The target is the 16S rRNA (guanine(966)-N(2))-methyltransferase RsmD from Clostridia.

Target sequence: MPRVISGSLKGFNLQTPPGTDTRPTSDRAKEALFSILGSDIEGASILDLFAGSGQIAIEALSRGAAQAVLCETDRDALKALFFNLKKTRTIDQSRVFTYDAQKLARKLVREERRFDFIYLDPPWRKLTIMLEVISDYLPELLAQNGVIVLESQRKQEIPDKLGADITLARSCTYGATVLSFYYHEKD

Starting binder sequence: MKKKANALIDEFLEKPGEQQPEAVLAFMKMFELADSGTEEQMEKQYKKLLRIYKRDMKELEEEQ

Modelled complex:
């Protein structure tokens, strides 16, 4: 059962959807992610387009992020997400959308919303297709000094770029999980 | 009442759009009462969740 590792919500156990093939992000990978993000998470705006049970967004909020926008369509994931947001009392810091990720991305671009931290953990069997449908929106969603983190499995192919000017800077492996960090290109 | 509550829960989860904090809390209360609530508590919460559902569906229609 995943748990909140650090911050104001440290120690909360989070529900996951029953009977899923997807495994939760390990505590080690999650700790490493937020160690790399460091203090940049404080006051940050978060977008999680494949939120699942909400564990990444809730960890960010626990560590001082200002607010999170979460997208999820799966019924079992939504039940876990709602339970976790209620249990951790993070509902008022969260906006939850039951649109598919492409529709939400397009809506947020039209609203001229930008985020400091965007987390992408699409279903691993659909990673390429899901990235294809959202990549053109990502440059307009990512704040200039923000980061996109893509979660994938070892040996999965991932793109060198997300949209026009967001490029892969580094990948870090934690067991079977790879976290890849993308930033706007520097001129 | 349980059947009606479960049906509304399913419809609520399929509703597209933004889920306001009030709606999330009302949904979770209905879910919890299904296990431990009295018939009276369940009926009261069902009426509350249905009102929120109907409001949200009307707002979706107006956005189109």
């Amino acid at each position: 059962m995943p748990r909140v590792i650090s911050g104001s919500l440290k120690g909360f156990n989070l529900q996951t959807p029953p009977g899923t093939d997807t495994r939760p992000t390990s505590d080690r990978a999650k700790e490493a992610l937020f160690s790399i993000l460091g203090s940049d998470i404080e006051g940050a705006s978060i977008l999680d387009l494949f939120a699942g049970s909400g564990q990444i967004a809730i960890e960010a909020l626990s560590r001082g992020a200002a607010q999170a926008v979460l997208c999820e369509t799966d019924r079992d994931a939504l039940k876990a997400l709602f339970f976790n947001l209620k249990k951790t009392r993070t509902i008022d810091q969260s906006r939850v959308f039951t649109y598919d990720a492409q529709k939400l991305a397009r809506k947020l671009v039209r609203e001229e919303r930008r985020f400091d931290f965007i987390y992408l953990d699409p279903p691993w069997r659909k990673l390429t297709i899901m990235l294809e449908v959202i990549s053109d929106y990502l440059p307009e969603l990512l704040a200039q000094n923000g980061v996109i983190v893509l979660e994938s499995q070892r040996k999965q192919e991932i793109p060198d770029k997300l949209g026009a000017d967001i490029t892969l800077a580094r990948s870090c492996t934690y067991g079977a999980t790879v976290l890849s960090f993308y930033y706007h290109e520097k001129d | 009442m349980k059947k009606k509550a479960n049906a509304l829960i399913d419809e609520f989860l399929e509703k597209p759009g933004e889920q306001q904090p009030e709606a999330v809390l009302a949904f979770m209360k209905m879910f919890e009462l299904a296990d431990s609530g009295t018939e009276e508590q369940m009926e009261k919460q069902y009426k509350k969740l249905l009102r929120i559902y109907k409001r949200d569906m009307k707002e979706l229609e107006e956005e189109q």

All structures and binding outcomes here are computer predictions, not measurements.

What does E18V+E63D do to the starting design, our first parent? The binder's loop residue Glu18 lies against the target's Arg95 and Phe97, forming a salt bridge with the arginine, while Glu63 in helix 3 only grazes target Tyr99.

Result: The variant is expected to be a weaker binder, and it cannot be placed reliably on the target. Losing the charge at position 18 is a plausible cause, though the two mutations are not separated.

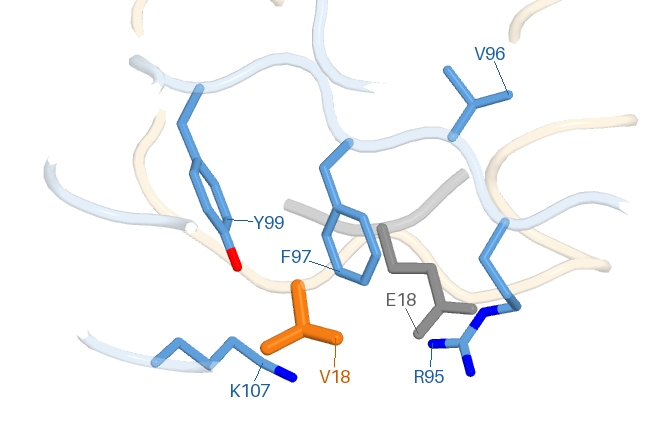
E18V beside target Arg95, Val96, Phe97, Tyr99 and Lys107, with the old side chain gray, the new one orange and target residues blue. Dashes in these pictures mark polar contacts in a single prediction; some don't hold up in repeat predictions, and the text doesn't count them.

How does D10Q fare, given that Asp10 in the binder's helix 1 forms a salt bridge with target Arg75?

Result: A stronger binder is expected, and it becomes the parent. Gln10 hydrogen bonds to Arg75, suggesting that a neutral polar partner can serve here, though that contact alone does not explain the gain.

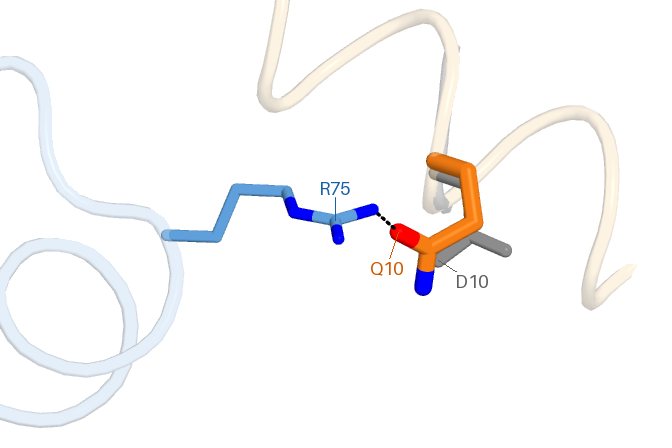
D10Q beside target Arg75.

Can E18Y put an aromatic ring in place of the binder glutamate that pairs with target Arg95 and rests on Phe97?

Result: This design is expected to bind much more weakly, and no dependable binding arrangement emerges. Tyrosine can stack with arginine or phenylalanine, but apparently cannot stand in for the carboxylate here.

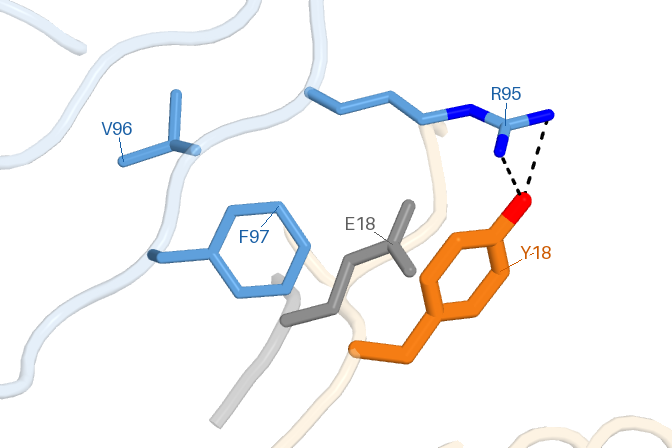
E18Y near target Arg95, Val96 and Phe97.

What about E18W+P21D? It replaces the same glutamate, along with Pro21 in the binder's helix 2, which touches target Ile91.

Result: Much weaker binding is again expected, with no reliable placement. Tryptophan cannot form the salt bridge, and aspartate brings a charge to a hydrophobic contact, so either could be responsible.

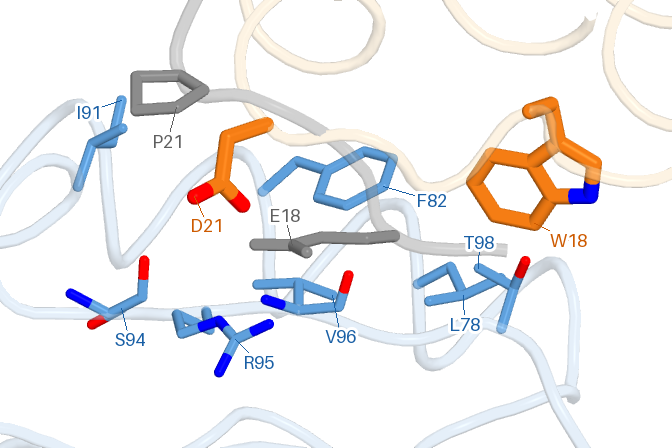
E18W+P21D laid onto the parent's pose, with target residues including Phe82, Ile91 and Arg95.

What happens with Q19L? The binder's loop residue Gln19 makes a backbone hydrogen bond with target Val96, and both touches and hydrogen bonds to Thr98.

Result: The variant is expected to be a weaker binder. Leu19 keeps the backbone bond and lies against Phe82 and Thr98, but the hydrogen bond to Thr98 disappears, which may explain the decline. Elsewhere, binder Phe31 and Asp35 gain contacts with target Arg75 and Lys79 respectively, while Met28 leaves target Phe83.

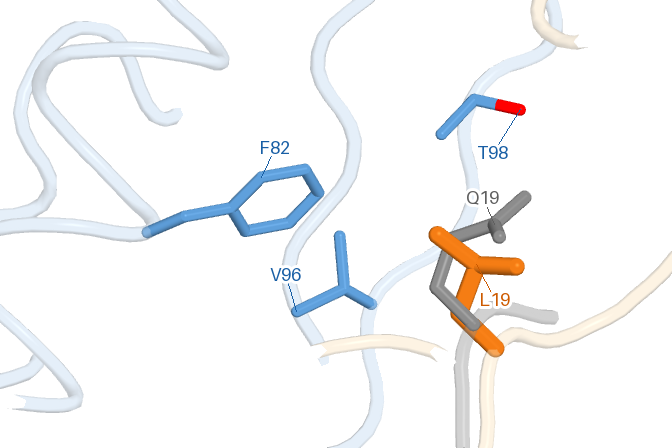
Q19L among target Phe82, Val96 and Thr98.

How does the loop respond to E18G, which removes the side chain that meets target Arg95 and Phe97?

Result: The expectation is a much weaker binder, whose position on the target is uncertain. Large and small replacements have both fared badly, which points to a need for glutamate's charge and reach. Glycine may also loosen the loop.

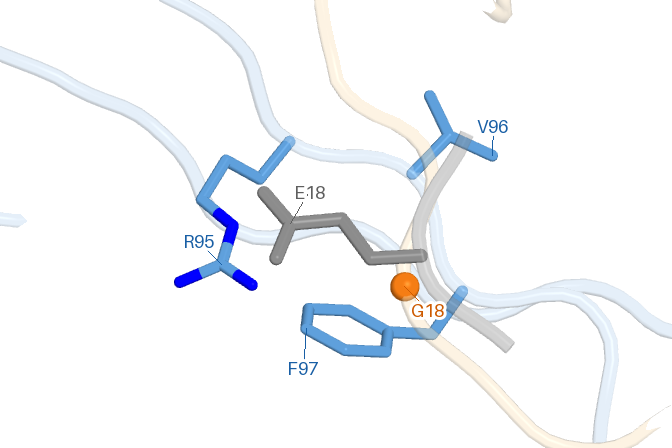
E18G near target Arg95, Val96 and Phe97.

What follows from K15L+P16T, earlier in that loop? Binder Lys15 hydrogen bonds through its backbone to target Thr98, and Pro16 sits against target Tyr99.

Result: Binding is expected to be much weaker, and there is no trustworthy complex to inspect. Leucine could in principle keep a backbone bond, so a change in loop shape is one possibility, but neither mutation is tested alone.

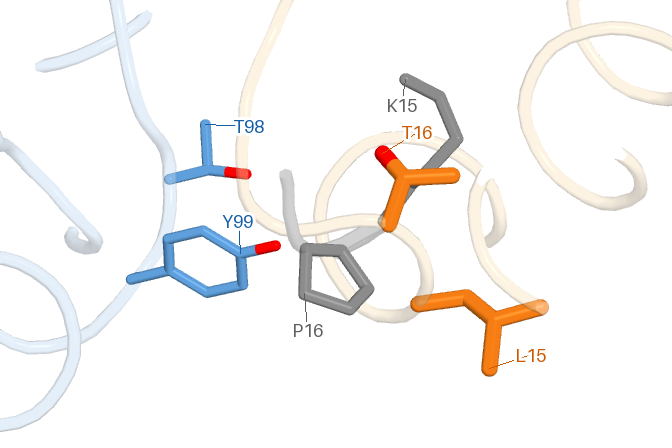
K15L+P16T laid onto the parent's pose, beside target Thr98 and Tyr99.

Does the charge reversal K29D matter, when Lys29 in the binder's helix 2 has no steady contact with the target?

Result: It is expected to give a stronger binder, and joins D10Q in the parent. Asp29 forms a salt bridge with target Lys86. The gain probably comes from replacing a like charge near that lysine with an opposite one.

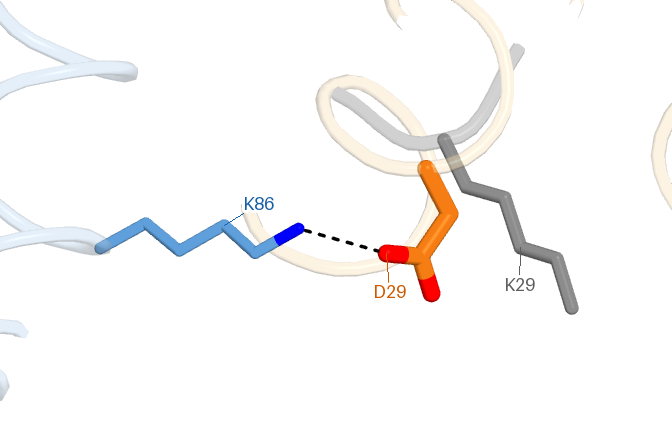
K29D beside target Lys86.

What does V24W do in helix 2, where the binder's valine nestles against target Phe82 and Ile91?

Result: This variant is expected to be a much weaker binder and finds no convincing placement. Both side chains are hydrophobic, so the likely problem is that tryptophan is too large for the space.

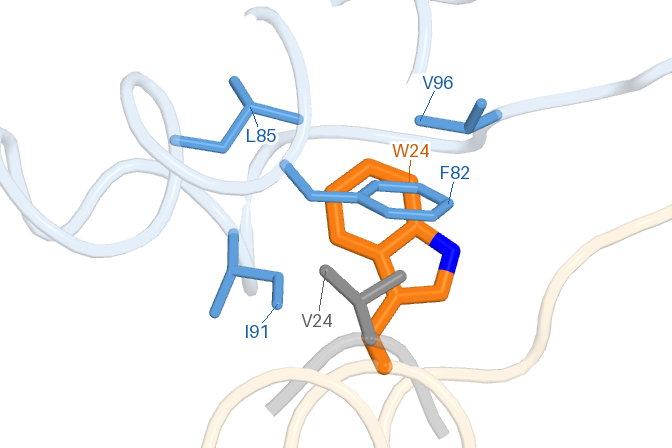
V24W among target Phe82, Leu85, Ile91 and Val96.

How does P16T+F27G compare with the parent? Binder Pro16 touches target Tyr99, and Phe27 in helix 2 leans on target Phe82.

Result: A much weaker binder is expected, again without a reliable complex. Glycine removes a hydrophobic side chain and tends to destabilize helices, but P16T also appeared in an earlier losing pair, so the blame cannot be assigned.

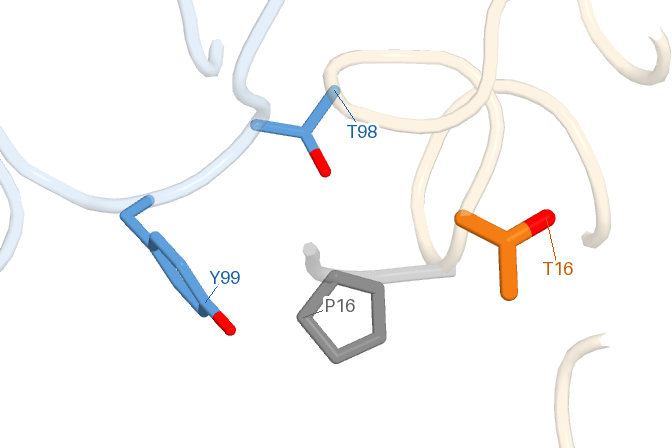
P16T laid onto the parent's pose, beside target Thr98 and Tyr99.

What if helix 2 receives F27M+M28A? Binder Phe27 contacts target Phe82, while Met28 spans target Phe82, Phe83 and Lys86.

Result: The design is expected to be a much stronger binder, and both mutations enter the parent. Met27 and Ala28 each touch Phe82. In helix 1, binder Asn6 and Ile9 gain contacts with target Arg75, and Leu13 moves from Arg75 and Lys79 to Leu78. Binder Lys15 loses its backbone bond to Thr98. The slimmer pair may let the binder settle differently around Phe82, though neither mutation can take the credit alone.

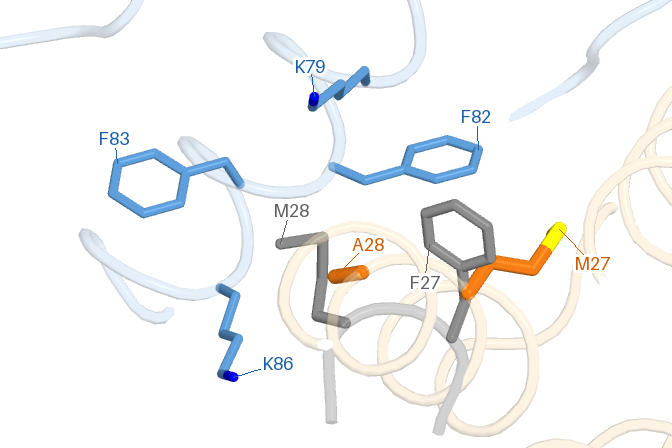
F27M+M28A near target Lys79, Phe82, Phe83 and Lys86.

What is the effect of D29E+F31Q in the same helix? Binder Asp29 pairs with target Lys86, and Phe31 lies against target Arg75 and Lys79.

Result: Much weaker binding is expected. Glu29 touches Lys86 without the salt bridge, and Gln31 retains only Lys79. Binder Asn6 and Ile9 lose Arg75 and Leu13 loses its backbone bond to Thr98, although Leu13, Pro16 and Ala28 gain other contacts. Glutamate's extra length may spoil the ion pair, or the ring may be needed against the long stems of the basic side chains.

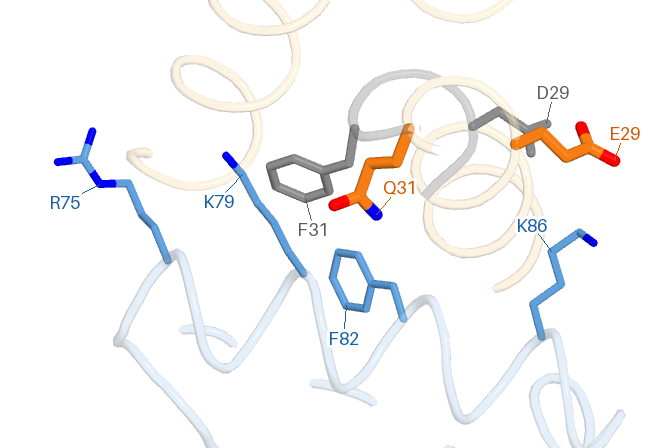
D29E+F31Q near target Arg75, Lys79, Phe82 and Lys86.

Where does Q10D+A34I lead? It restores the starting aspartate at binder Gln10, which hydrogen bonds to target Arg75, and enlarges Ala34, a helix 2 residue with no steady target contact.

Result: This is expected to be a stronger binder and becomes the parent. Asp10 touches Arg75 and forms a salt bridge with it, binder Ile9 slips away from that arginine, and Ile34 makes no lasting target contact. Since glutamine was preferred earlier, either the altered interface now suits aspartate or Ile34 helps indirectly. The contacts do not settle which.

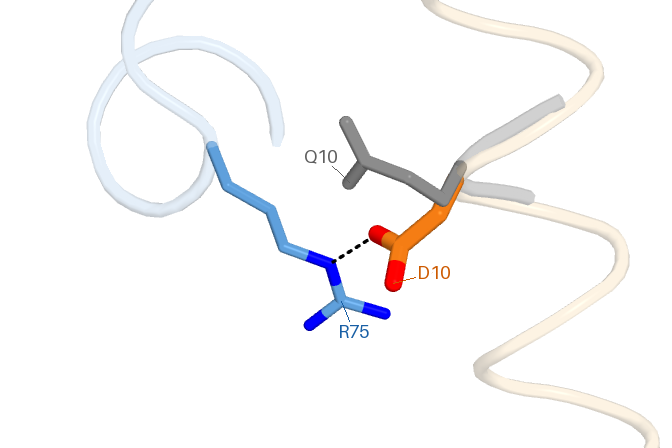
Q10D beside target Arg75.

What comes of F12Y+P16V? Phe12 in the binder's helix 1 only brushes target Thr98, and Pro16 now has just a glancing contact with target Tyr99 and Lys103.

Result: Binding is expected to be about the same, so the parent stays. Tyr12 has no steady target contact, while Val16 and Gly17 make backbone hydrogen bonds to target Thr98. These may offset the packing lost between binder Glu18 and target Arg95, and between binder Gln19 and Val24 and target Val96.

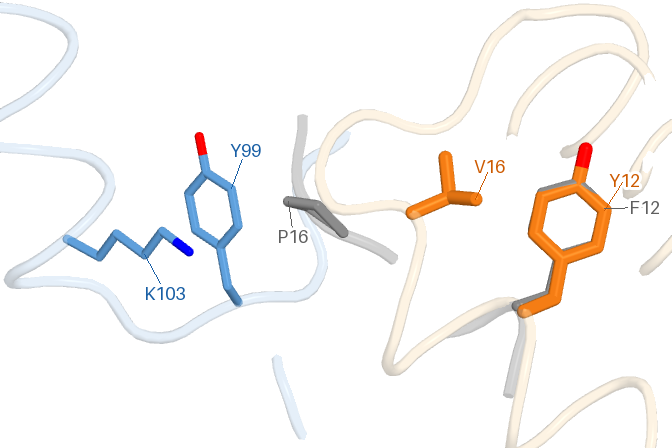
F12Y+P16V with target Tyr99 and Lys103.

What does I9D bring to helix 1, where the binder's isoleucine only just reaches target Arg75?

Result: The variant is expected to be a much weaker binder, even though Asp9 forms a salt bridge with Arg75. Binder Phe31 shifts from Arg75 to Phe82. An extra acid beside Asp10 may disturb the arrangement around the arginine, or isoleucine may support the binder's own fold.

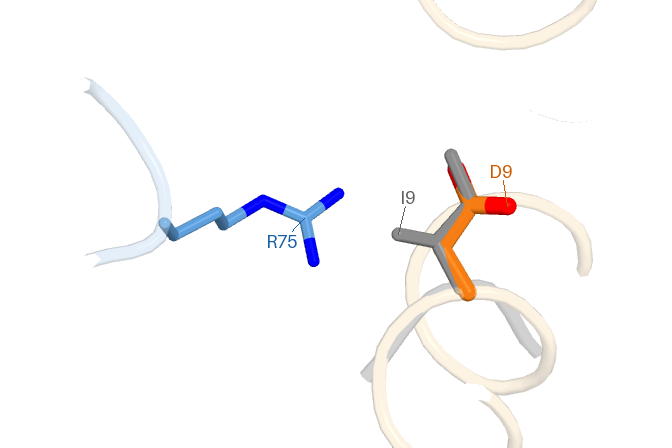
I9D beside target Arg75.

The best design overall carries F27M+M28A+K29D+A34I, with position 10 back at aspartate, and is expected to be a much stronger binder than the starting design.

Final binder sequence: MKKKANALIDEFLEKPGEQQPEAVLAMADMFELIDSGTEEQMEKQYKKLLRIYKRDMKELEEEQ

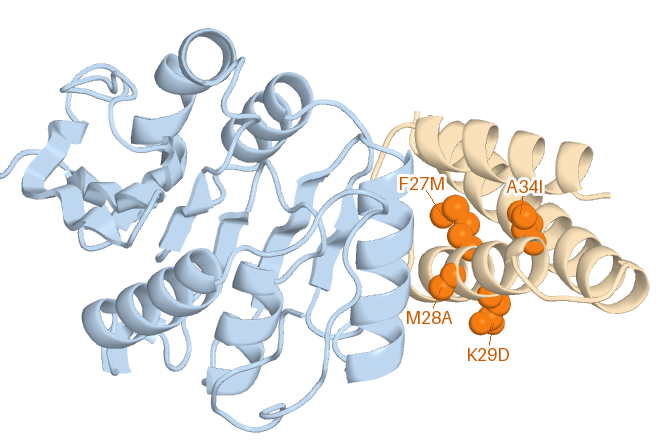
The final complex, with the target pale blue, the binder pale orange and the side chains that differ from the start as orange spheres.

The predictions favor a binder with a closely fitted hydrophobic center. Its Leu13, Val24, Met27 and Ala28 gather around target Phe82, while Pro21, Val24 and Leu25 cover target Ile91. Moderate size appears to suit this patch, with valine preferred to tryptophan at 24, and methionine plus alanine to the bulkier pair at 27 and 28.

Around that center, they favor acids facing the target's basic residues: binder Glu18 with Arg95, Asp29 and Glu32 with Lys86, and Asp35 with Lys79. Target Arg75 accepts aspartate or glutamine at binder position 10, depending on context, alongside polar Asn6 and aromatic Phe31. In the loop, Gln19 supplies hydrogen bonds to target Val96 and Thr98.

The changes to avoid, by these predictions, are replacing Glu18, putting leucine at 19 and overfilling position 24, along with the pairs K15L+P16T, P16T+F27G and D29E+F31Q. Aspartate at 9 is also disfavored, so an added salt bridge seems to help only where it suits the surrounding packing.